The site on this spore coat protein, from an unclassified Bacillota, posed a mixed chemical problem. Its helices present leucines, methionines and aromatic rings among glutamates, an arginine and histidines, so a minibinder had to cover greasy surface while accommodating the polar groups scattered through it. All structures and binding effects here were computed rather than measured, and may be mistaken.

Target sequence: MAQITQPELQSLHELIWMEAAMHEKFRAYAEHAPEEHVRKLCDQLADRSRQHLTALSRLLDAERTGVH

Starting binder: LEERLVERLEGALDSPNPREAGQEVVEEAIEEVAEETGLSPIEVLPIVIRILNKFILKLIKEGAPPKIVAAAAQVADAIYKRYLGEN

Structure prediction before any mutation:
Amino acid sequence: MAQITQPELQSLHELIWMEAAMHEKFRAYAEHAPEEHVRKLCDQLADRSRQHLTALSRLLDAERTGVH
Amino acid sequence: LEERLVERLEGALDSPNPREAGQEVVEEAIEEVAEETGLSPIEVLPIVIRILNKFILKLIKEGAPPKIVAAAAQVADAIYKRYLGEN
Repeated sequence: MAQITQPELQSLHELIWMEAAMHEKFRAYAEHAPEEHVRKLCDQLADRSRQHLTALSRLLDAERTGVH
Repeated sequence: LEERLVERLEGALDSPNPREAGQEVVEEAIEEVAEETGLSPIEVLPIVIRILNKFILKLIKEGAPPKIVAAAAQVADAIYKRYLGEN
């Protein structure tokens, strides 16, 4: 939905912060994991977090610039 | 809420359709919190997604099978799609 309330907009910011944090945690886990299948899984999860971050950022920008 | 949600998620991930069952568990938790607090489902998302993210990290630390961890991540994807329309 392009029209959201101000409290909902704040929730989007919180989700962005959480996904950024999860991205960094998955990257750190991948760097330090002893087993290849764990490293591969964490790399995939880090990529998913980045994708969510990108999608959330686009939604937030649409709310700010796509005012109707 | 966190302890109850985690217990239900663990049960859902043991089911034959773990992504679908997990999605139902999380959606029910969102609606329950929204009713109790008066918040919209979007306002509830940070609360529930935080718990799910912690659960995913726990599964990795405990050495859960990659398919189970992936199913938990797919639950998060489904929740974002359901309430925000994102993929």

The binder faced the target mainly through helices 3 and 4. Each step mutated the binder and was compared with the parent sequence, meaning the best design up to that point.

## Step 1: D77→H

In a word, the prediction for D77→H was worse, and by a large margin. On helix 4, D77 had formed a salt bridge with target R48 and a hydrogen bond with target H52. The variant could not be placed reliably on the target. Losing the negative charge may have mattered in this background, but there were no trustworthy new contacts to confirm it.

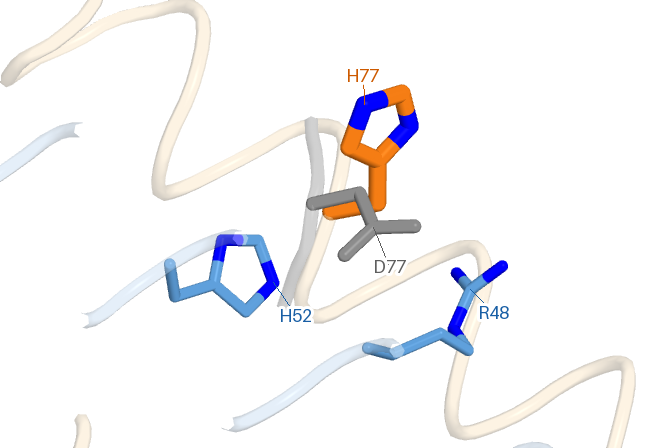
D77→H overlaid on the parent's pose near target R48 and H52, with the old side chain gray, the new one orange and target residues blue. These views use one predicted model apiece and draw its polar contacts as dashes; the text counts only contacts that most of the models share.

## Step 2: L57→F + D77→I

For L57→F + D77→I, predicted binding deteriorated sharply. L57, on helix 3, had rested against target M22, F26 and Y29. Phenylalanine added bulk there, while isoleucine removed the polar group facing target R48 and H52. The binding geometry was again uncertain, and the two effects could not be separated.

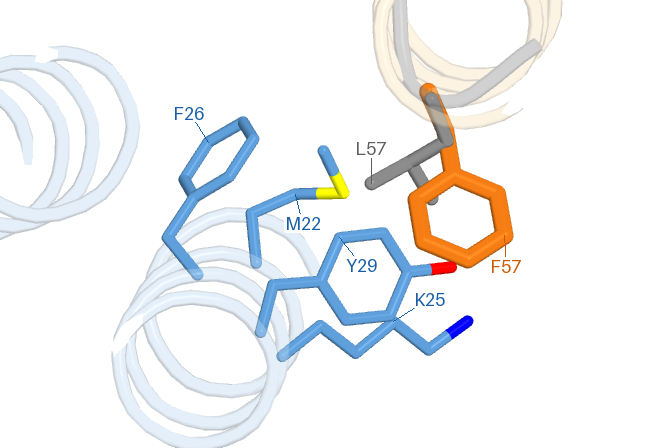
L57→F overlaid on the parent's pose beside target M22, K25, F26 and Y29.

## Step 3: P46→M + Y80→F + L84→V

P46→M + Y80→F + L84→V gave a loss in predicted affinity. M46 kept proline's partners, target S11, E14 and L15. On helix 4, F80 lacked the hydroxyl that had bonded to target E19 and also left target L15, though it stayed against H52 and L56. The shorter V84 touched target L56 instead of L12 and L59. These helix 4 changes seemed the likelier cause.

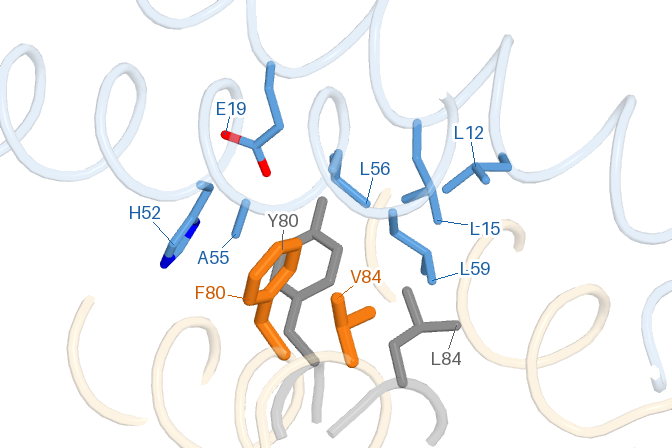
Y80→F + L84→V with target L12, L15, E19, H52, L56 and L59.

## Step 4: E86→L

The computed verdict on E86→L was better. In the binder's terminal loop, glutamate had touched only target A55, whereas leucine reached both A55 and L56. A nonpolar side chain presumably suited this greasy patch better than a carboxylate, which is costly to shield from water. L86 joined the parent sequence.

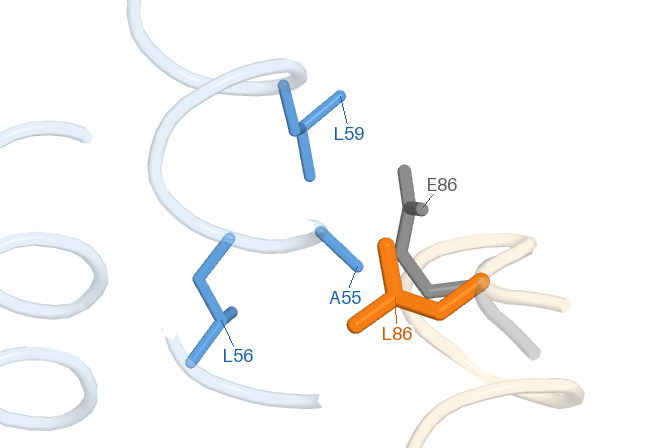
E86→L beside target A55, L56 and L59.

## Step 5: A70→E

With A70→E, expected binding persisted about unchanged. Alanine at this helix 4 position had made no lasting contact, and the longer glutamate only grazed target L41 and Q44, apparently too lightly to matter. The parent sequence stayed as it was.

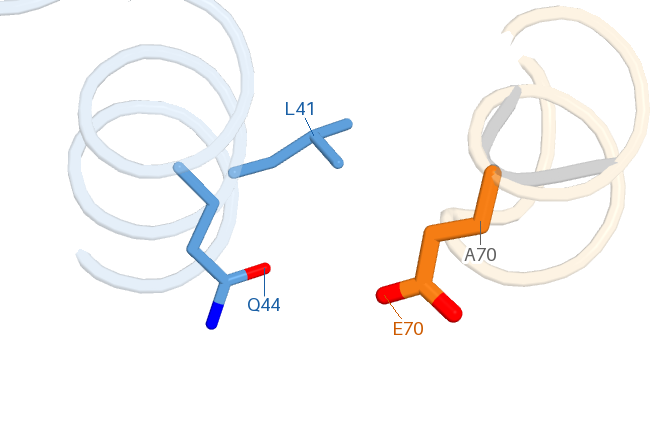
A70→E near target L41 and Q44.

## Step 6: A70→E + A76→I

A70→E + A76→I brought a gain in predicted affinity. E70 again brushed target L41 and Q44, while position 76, also on helix 4, traded a faint contact with target R48 for one with H52. Since A70→E alone had been neutral, the gain pointed to I76 or to the pairing, though such light contacts did not explain it. Both mutations were carried forward.

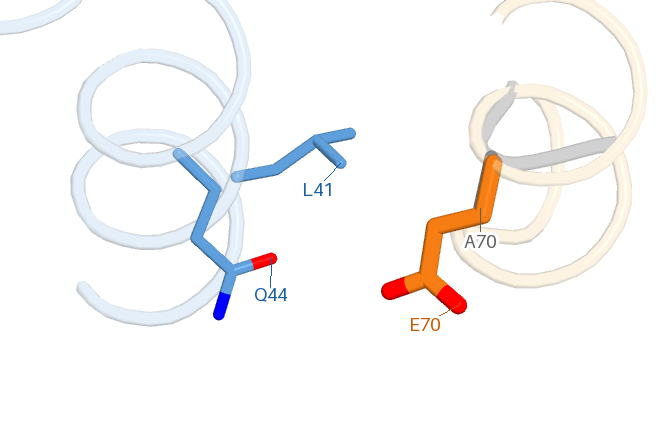
A70→E, as modelled in the double variant, near target L41 and Q44.

## Step 7: I42→T

I42→T was best summed up as neutral in the prediction. Both side chains lay against target E8 from the start of helix 3, suggesting that this contact did not need a large hydrophobic group. The parent kept I42.

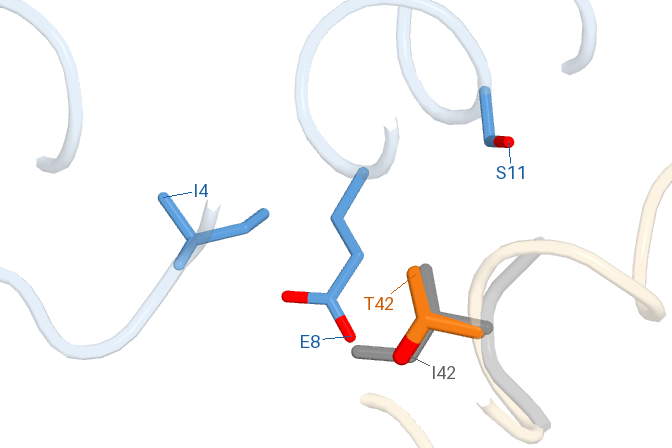
I42→T beside target I4, E8 and S11.

## Step 8: P46→K + I49→V + E70→Q

For P46→K + I49→V + E70→Q, modelled binding weakened. K46 added a salt bridge to target E14, V49 retained target L15 and M18, and Q70 settled against target L41 and hydrogen-bonded to Q44. Elsewhere, binder L45 lost target L15 and binder Y80 lost target L56. The new polar bonds may not have repaid the looser hydrophobic fit.

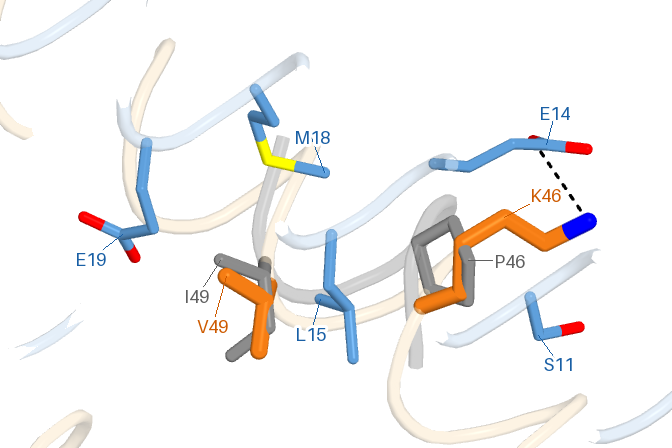
P46→K + I49→V with target S11, E14, L15, M18 and E19.

## Step 9: L45→I + V48→I + N53→H

L45→I + V48→I + N53→H left predicted affinity at parity. All were on helix 3. Binder I45 still met target L15, and position 48 stayed out of the interface. H53 kept asparagine's contact with target M22 and added a hydrogen bond to E19, but binder I49 slipped off target M18, perhaps cancelling the benefit. None was retained.

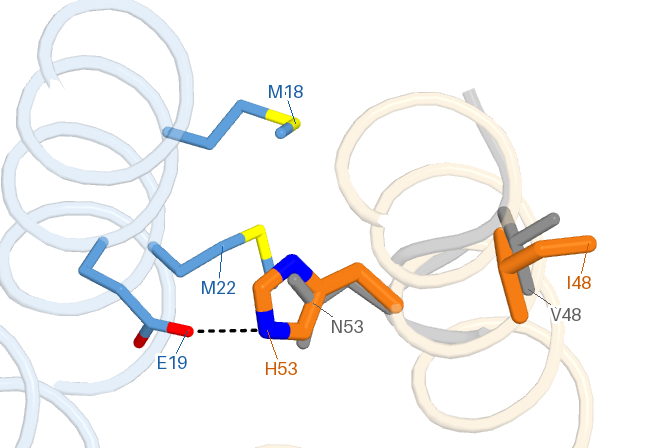
N53→H + V48→I with target M18, E19 and M22.

## Step 10: K61→A + D77→H

The computed result for K61→A + D77→H was neutral. Alanine gave up lysine's contact with target Y29, and H77 hydrogen-bonded to target H52 without the salt bridge to R48. The contrast with step 1 showed that the modelled need for D77 depended on context, although the contacts did not reveal whether K61→A or the newer parent made the difference. The parent was unchanged.

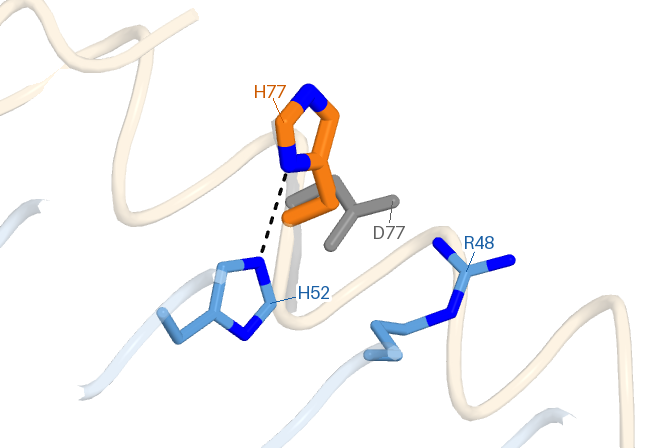
D77→H facing target R48 and H52.

## Step 11: E43→K + Y80→H

With E43→K + Y80→H, expected binding deteriorated greatly. K43, on helix 3, touched target P7 and E8 just as glutamate had. Tyrosine had spanned target L15, E19, H52 and L56, but H80 kept only H52. The smaller ring probably could not bridge the target's helices or reach E19, though the charge reversal at 43 may have contributed.

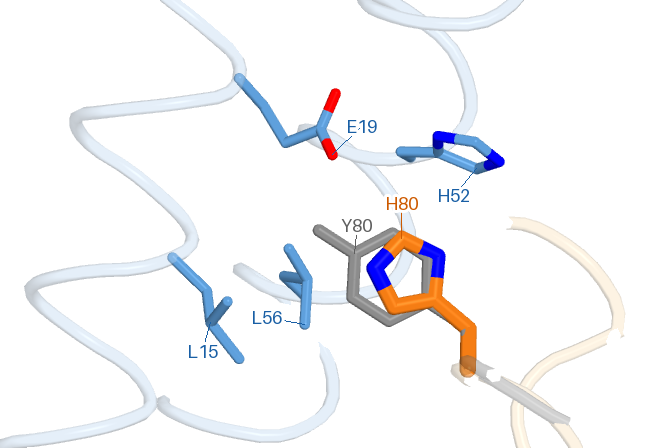
Y80→H among target L15, E19, H52 and L56.

## Step 12: N53→T + A73→E + Y80→L

N53→T + A73→E + Y80→L produced a large loss in predicted affinity. T53 stayed against target M22. On helix 4, E73 touched target L45 and R48 but lost the backbone hydrogen bond that A73 had made to R48. L80 retained only target H52. Every replacement of Y80 had now dropped target L15 and E19, implicating the tyrosine, although it was never mutated alone.

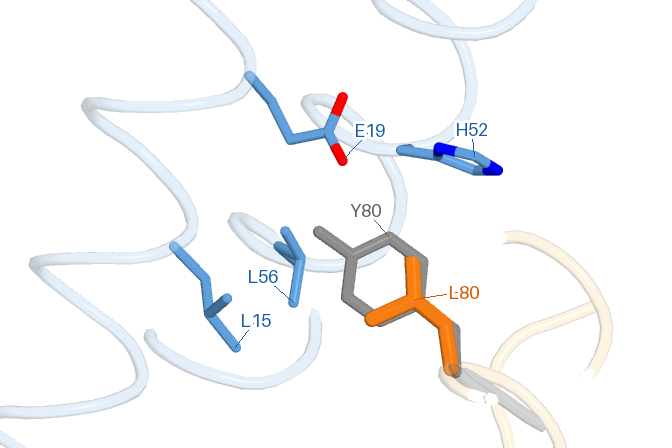
Y80→L among target L15, E19, H52 and L56.

## Step 13: N53→H + K61→E + Q74→D

In a word, N53→H + K61→E + Q74→D was predicted to be better. H53 extended from target M22 to M18 and hydrogen-bonded to E19. E61, on helix 3, added a hydrogen bond to its contact with target Y29. On helix 4, D74 turned glutamine's glancing contact with target R48 into a salt bridge, and binder E70 now bonded to target Q44. Polar groups had found complementary partners, which plausibly explained the gain, but no single mutation could be credited. All three entered the parent sequence.

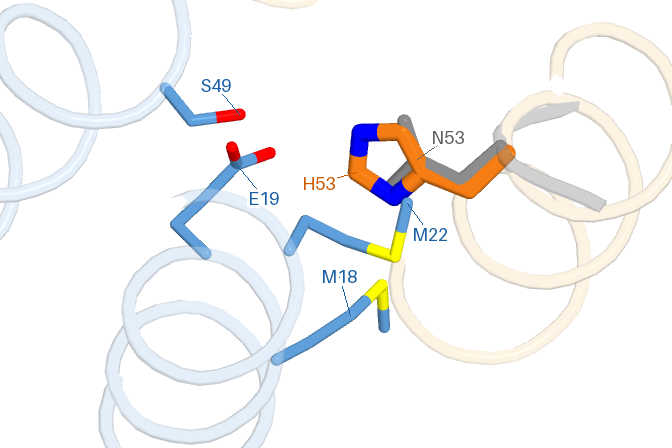
N53→H with target M18, E19, M22 and S49.

## Step 14: L45→Y + P66→I + V69→I

For L45→Y + P66→I + V69→I, modelled binding fell steeply. Binder Y45 lost leucine's contact with target L15. Early in helix 4, I66 added target L41 to proline's contact with H37, and I69 stayed on L41. Binder R50 gained a salt bridge to target E14, but binder L84 left target L12. The added bulk may have unsettled the fit along the interface.

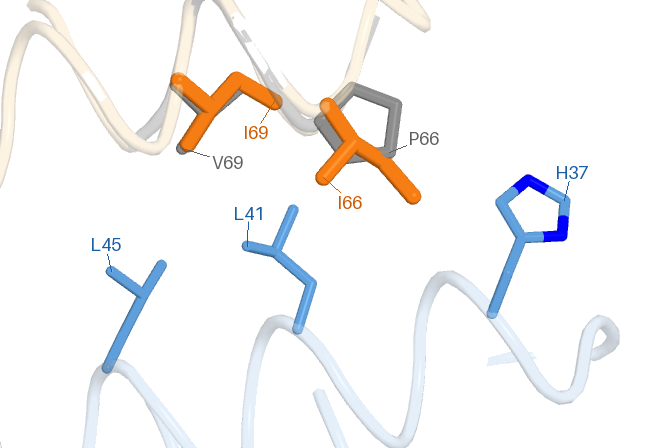
P66→I + V69→I near target H37, L41 and L45.

## Step 15: I60→V + V69→M

I60→V + V69→M meant a loss in predicted affinity. I60, on helix 3, had reached target F26, Y29 and C42, whereas valine, one carbon smaller, reached only Y29. M69 still met target L41, but neighbouring binder E70 lost its hold on target Q44. An underfilled hydrophobic patch was one likely cost.

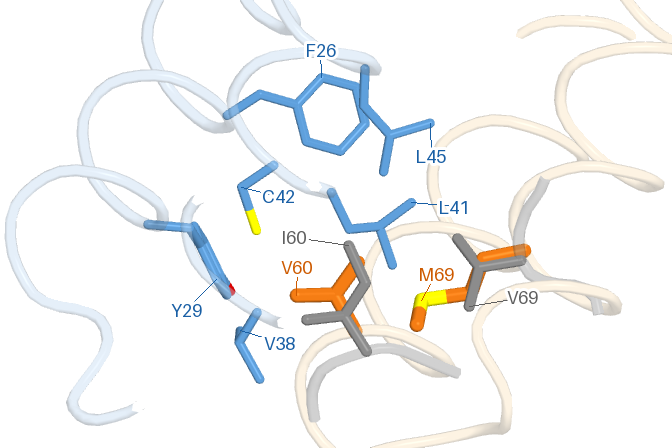
I60→V + V69→M with target F26, Y29, L41 and C42.

## Step 16: E43→V + E61→R + L86→N

The computed verdict on E43→V + E61→R + L86→N was worse. V43 kept target P7 and E8. R61 lost the hydrogen bond to target Y29 and only skimmed it, while polar N86 no longer engaged target A55 or L56. Binder I60 also left target F26. The loss at 86 fitted the nonpolar preference inferred in step 4.

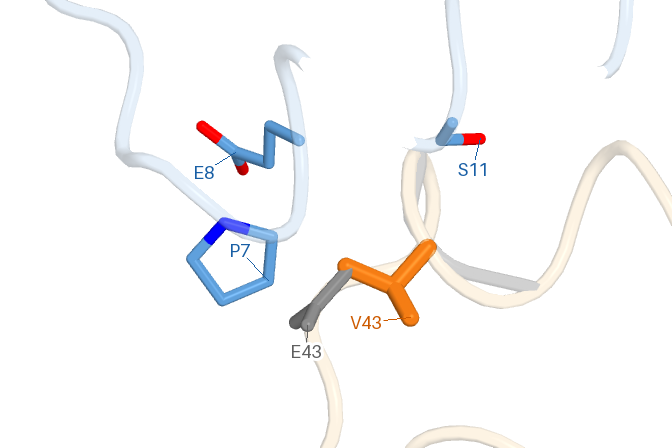
E43→V beside target P7, E8 and S11.

## Step 17: E43→K + A73→Y

With E43→K + A73→Y, expected binding declined. K43 kept target P7 and E8. Where alanine had touched only target R48, Y73 also reached F26, L45 and H52 and hydrogen-bonded to S49 and H52. Binder Y80, however, lost target L56. The large ring may have crowded the interface, or the lysine may have been at fault. A richer set of contacts did not ensure a better prediction.

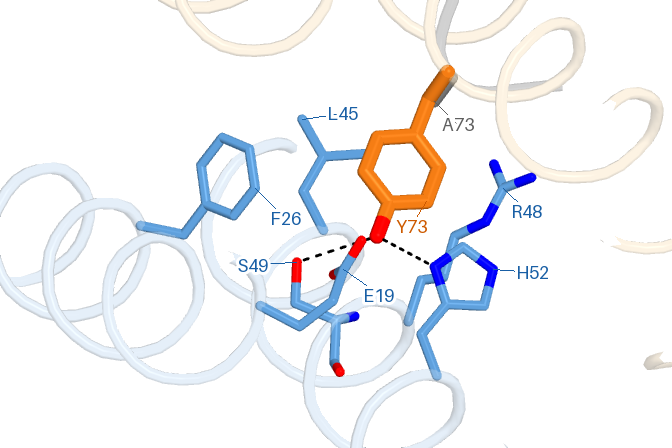
A73→Y among target F26, L45, R48, S49 and H52.

## Step 18: I42→V

I42→V gave parity in predicted affinity. Valine still touched target E8, although binder S40 sat less closely against that residue. As with threonine, a smaller branched side chain appeared sufficient, and the parent was left unchanged.

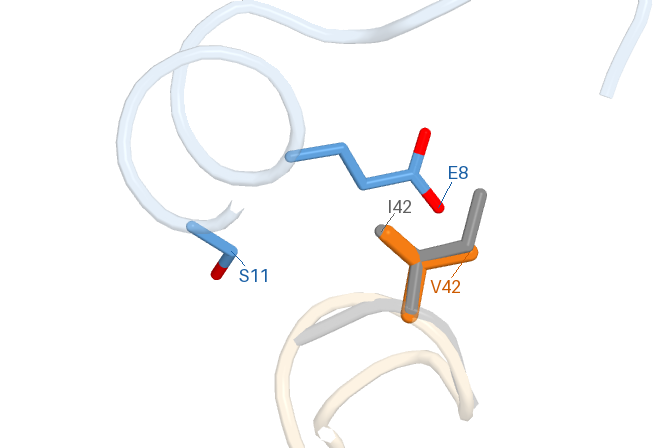
I42→V beside target E8 and S11.

## Final design

The best design was the step 13 variant, carrying N53→H + K61→E + A70→E + Q74→D + A76→I + E86→L. It was predicted to bind far better than the starting binder, with a confidently modelled interface.

Final sequence: LEERLVERLEGALDSPNPREAGQEVVEEAIEEVAEETGLSPIEVLPIVIRILHKFILKLIEEGAPPKIVEAAADVIDAIYKRYLGLN

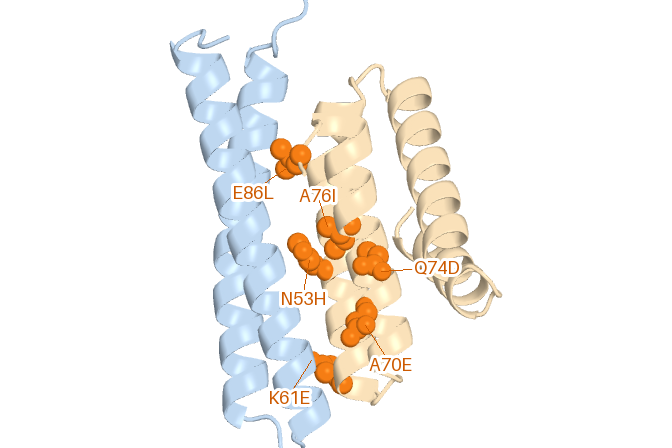
The final complex, with the target pale blue, the binder pale orange and side chains that differ from the start as orange spheres.

## What the target wants

The predictions favored a hydrophobic strip on binder helix 3: L45, P46 and I49 around target L15, then I56, L57 and I60 around target F26. On helix 4 they favored Y80, whose ring spanned target L15, H52 and L56 while its hydroxyl bonded to E19. Leucines at binder 84 and 86 covered the nonpolar end of the site, and L86 was the only mutation to improve the prediction on its own.

Around these, the favored design matched polar partners: binder H53 to target E19, E61 to Y29, E70 to Q44, and D74 and D77 to R48. The charge at 77 was dispensable in one background, binder I76 accompanied a gain without a clear contact explanation, and position 42 tolerated smaller residues.

The predictions argued against replacing binder Y80, shortening I60 or L84, making 86 polar, or adding bulk at 69 or 73 or a ring at 45. Most of these warnings came from combined mutations and remain inferences. Across those variants, new hydrogen bonds or salt bridges often failed to rescue predicted binding once existing hydrophobic contacts were lost.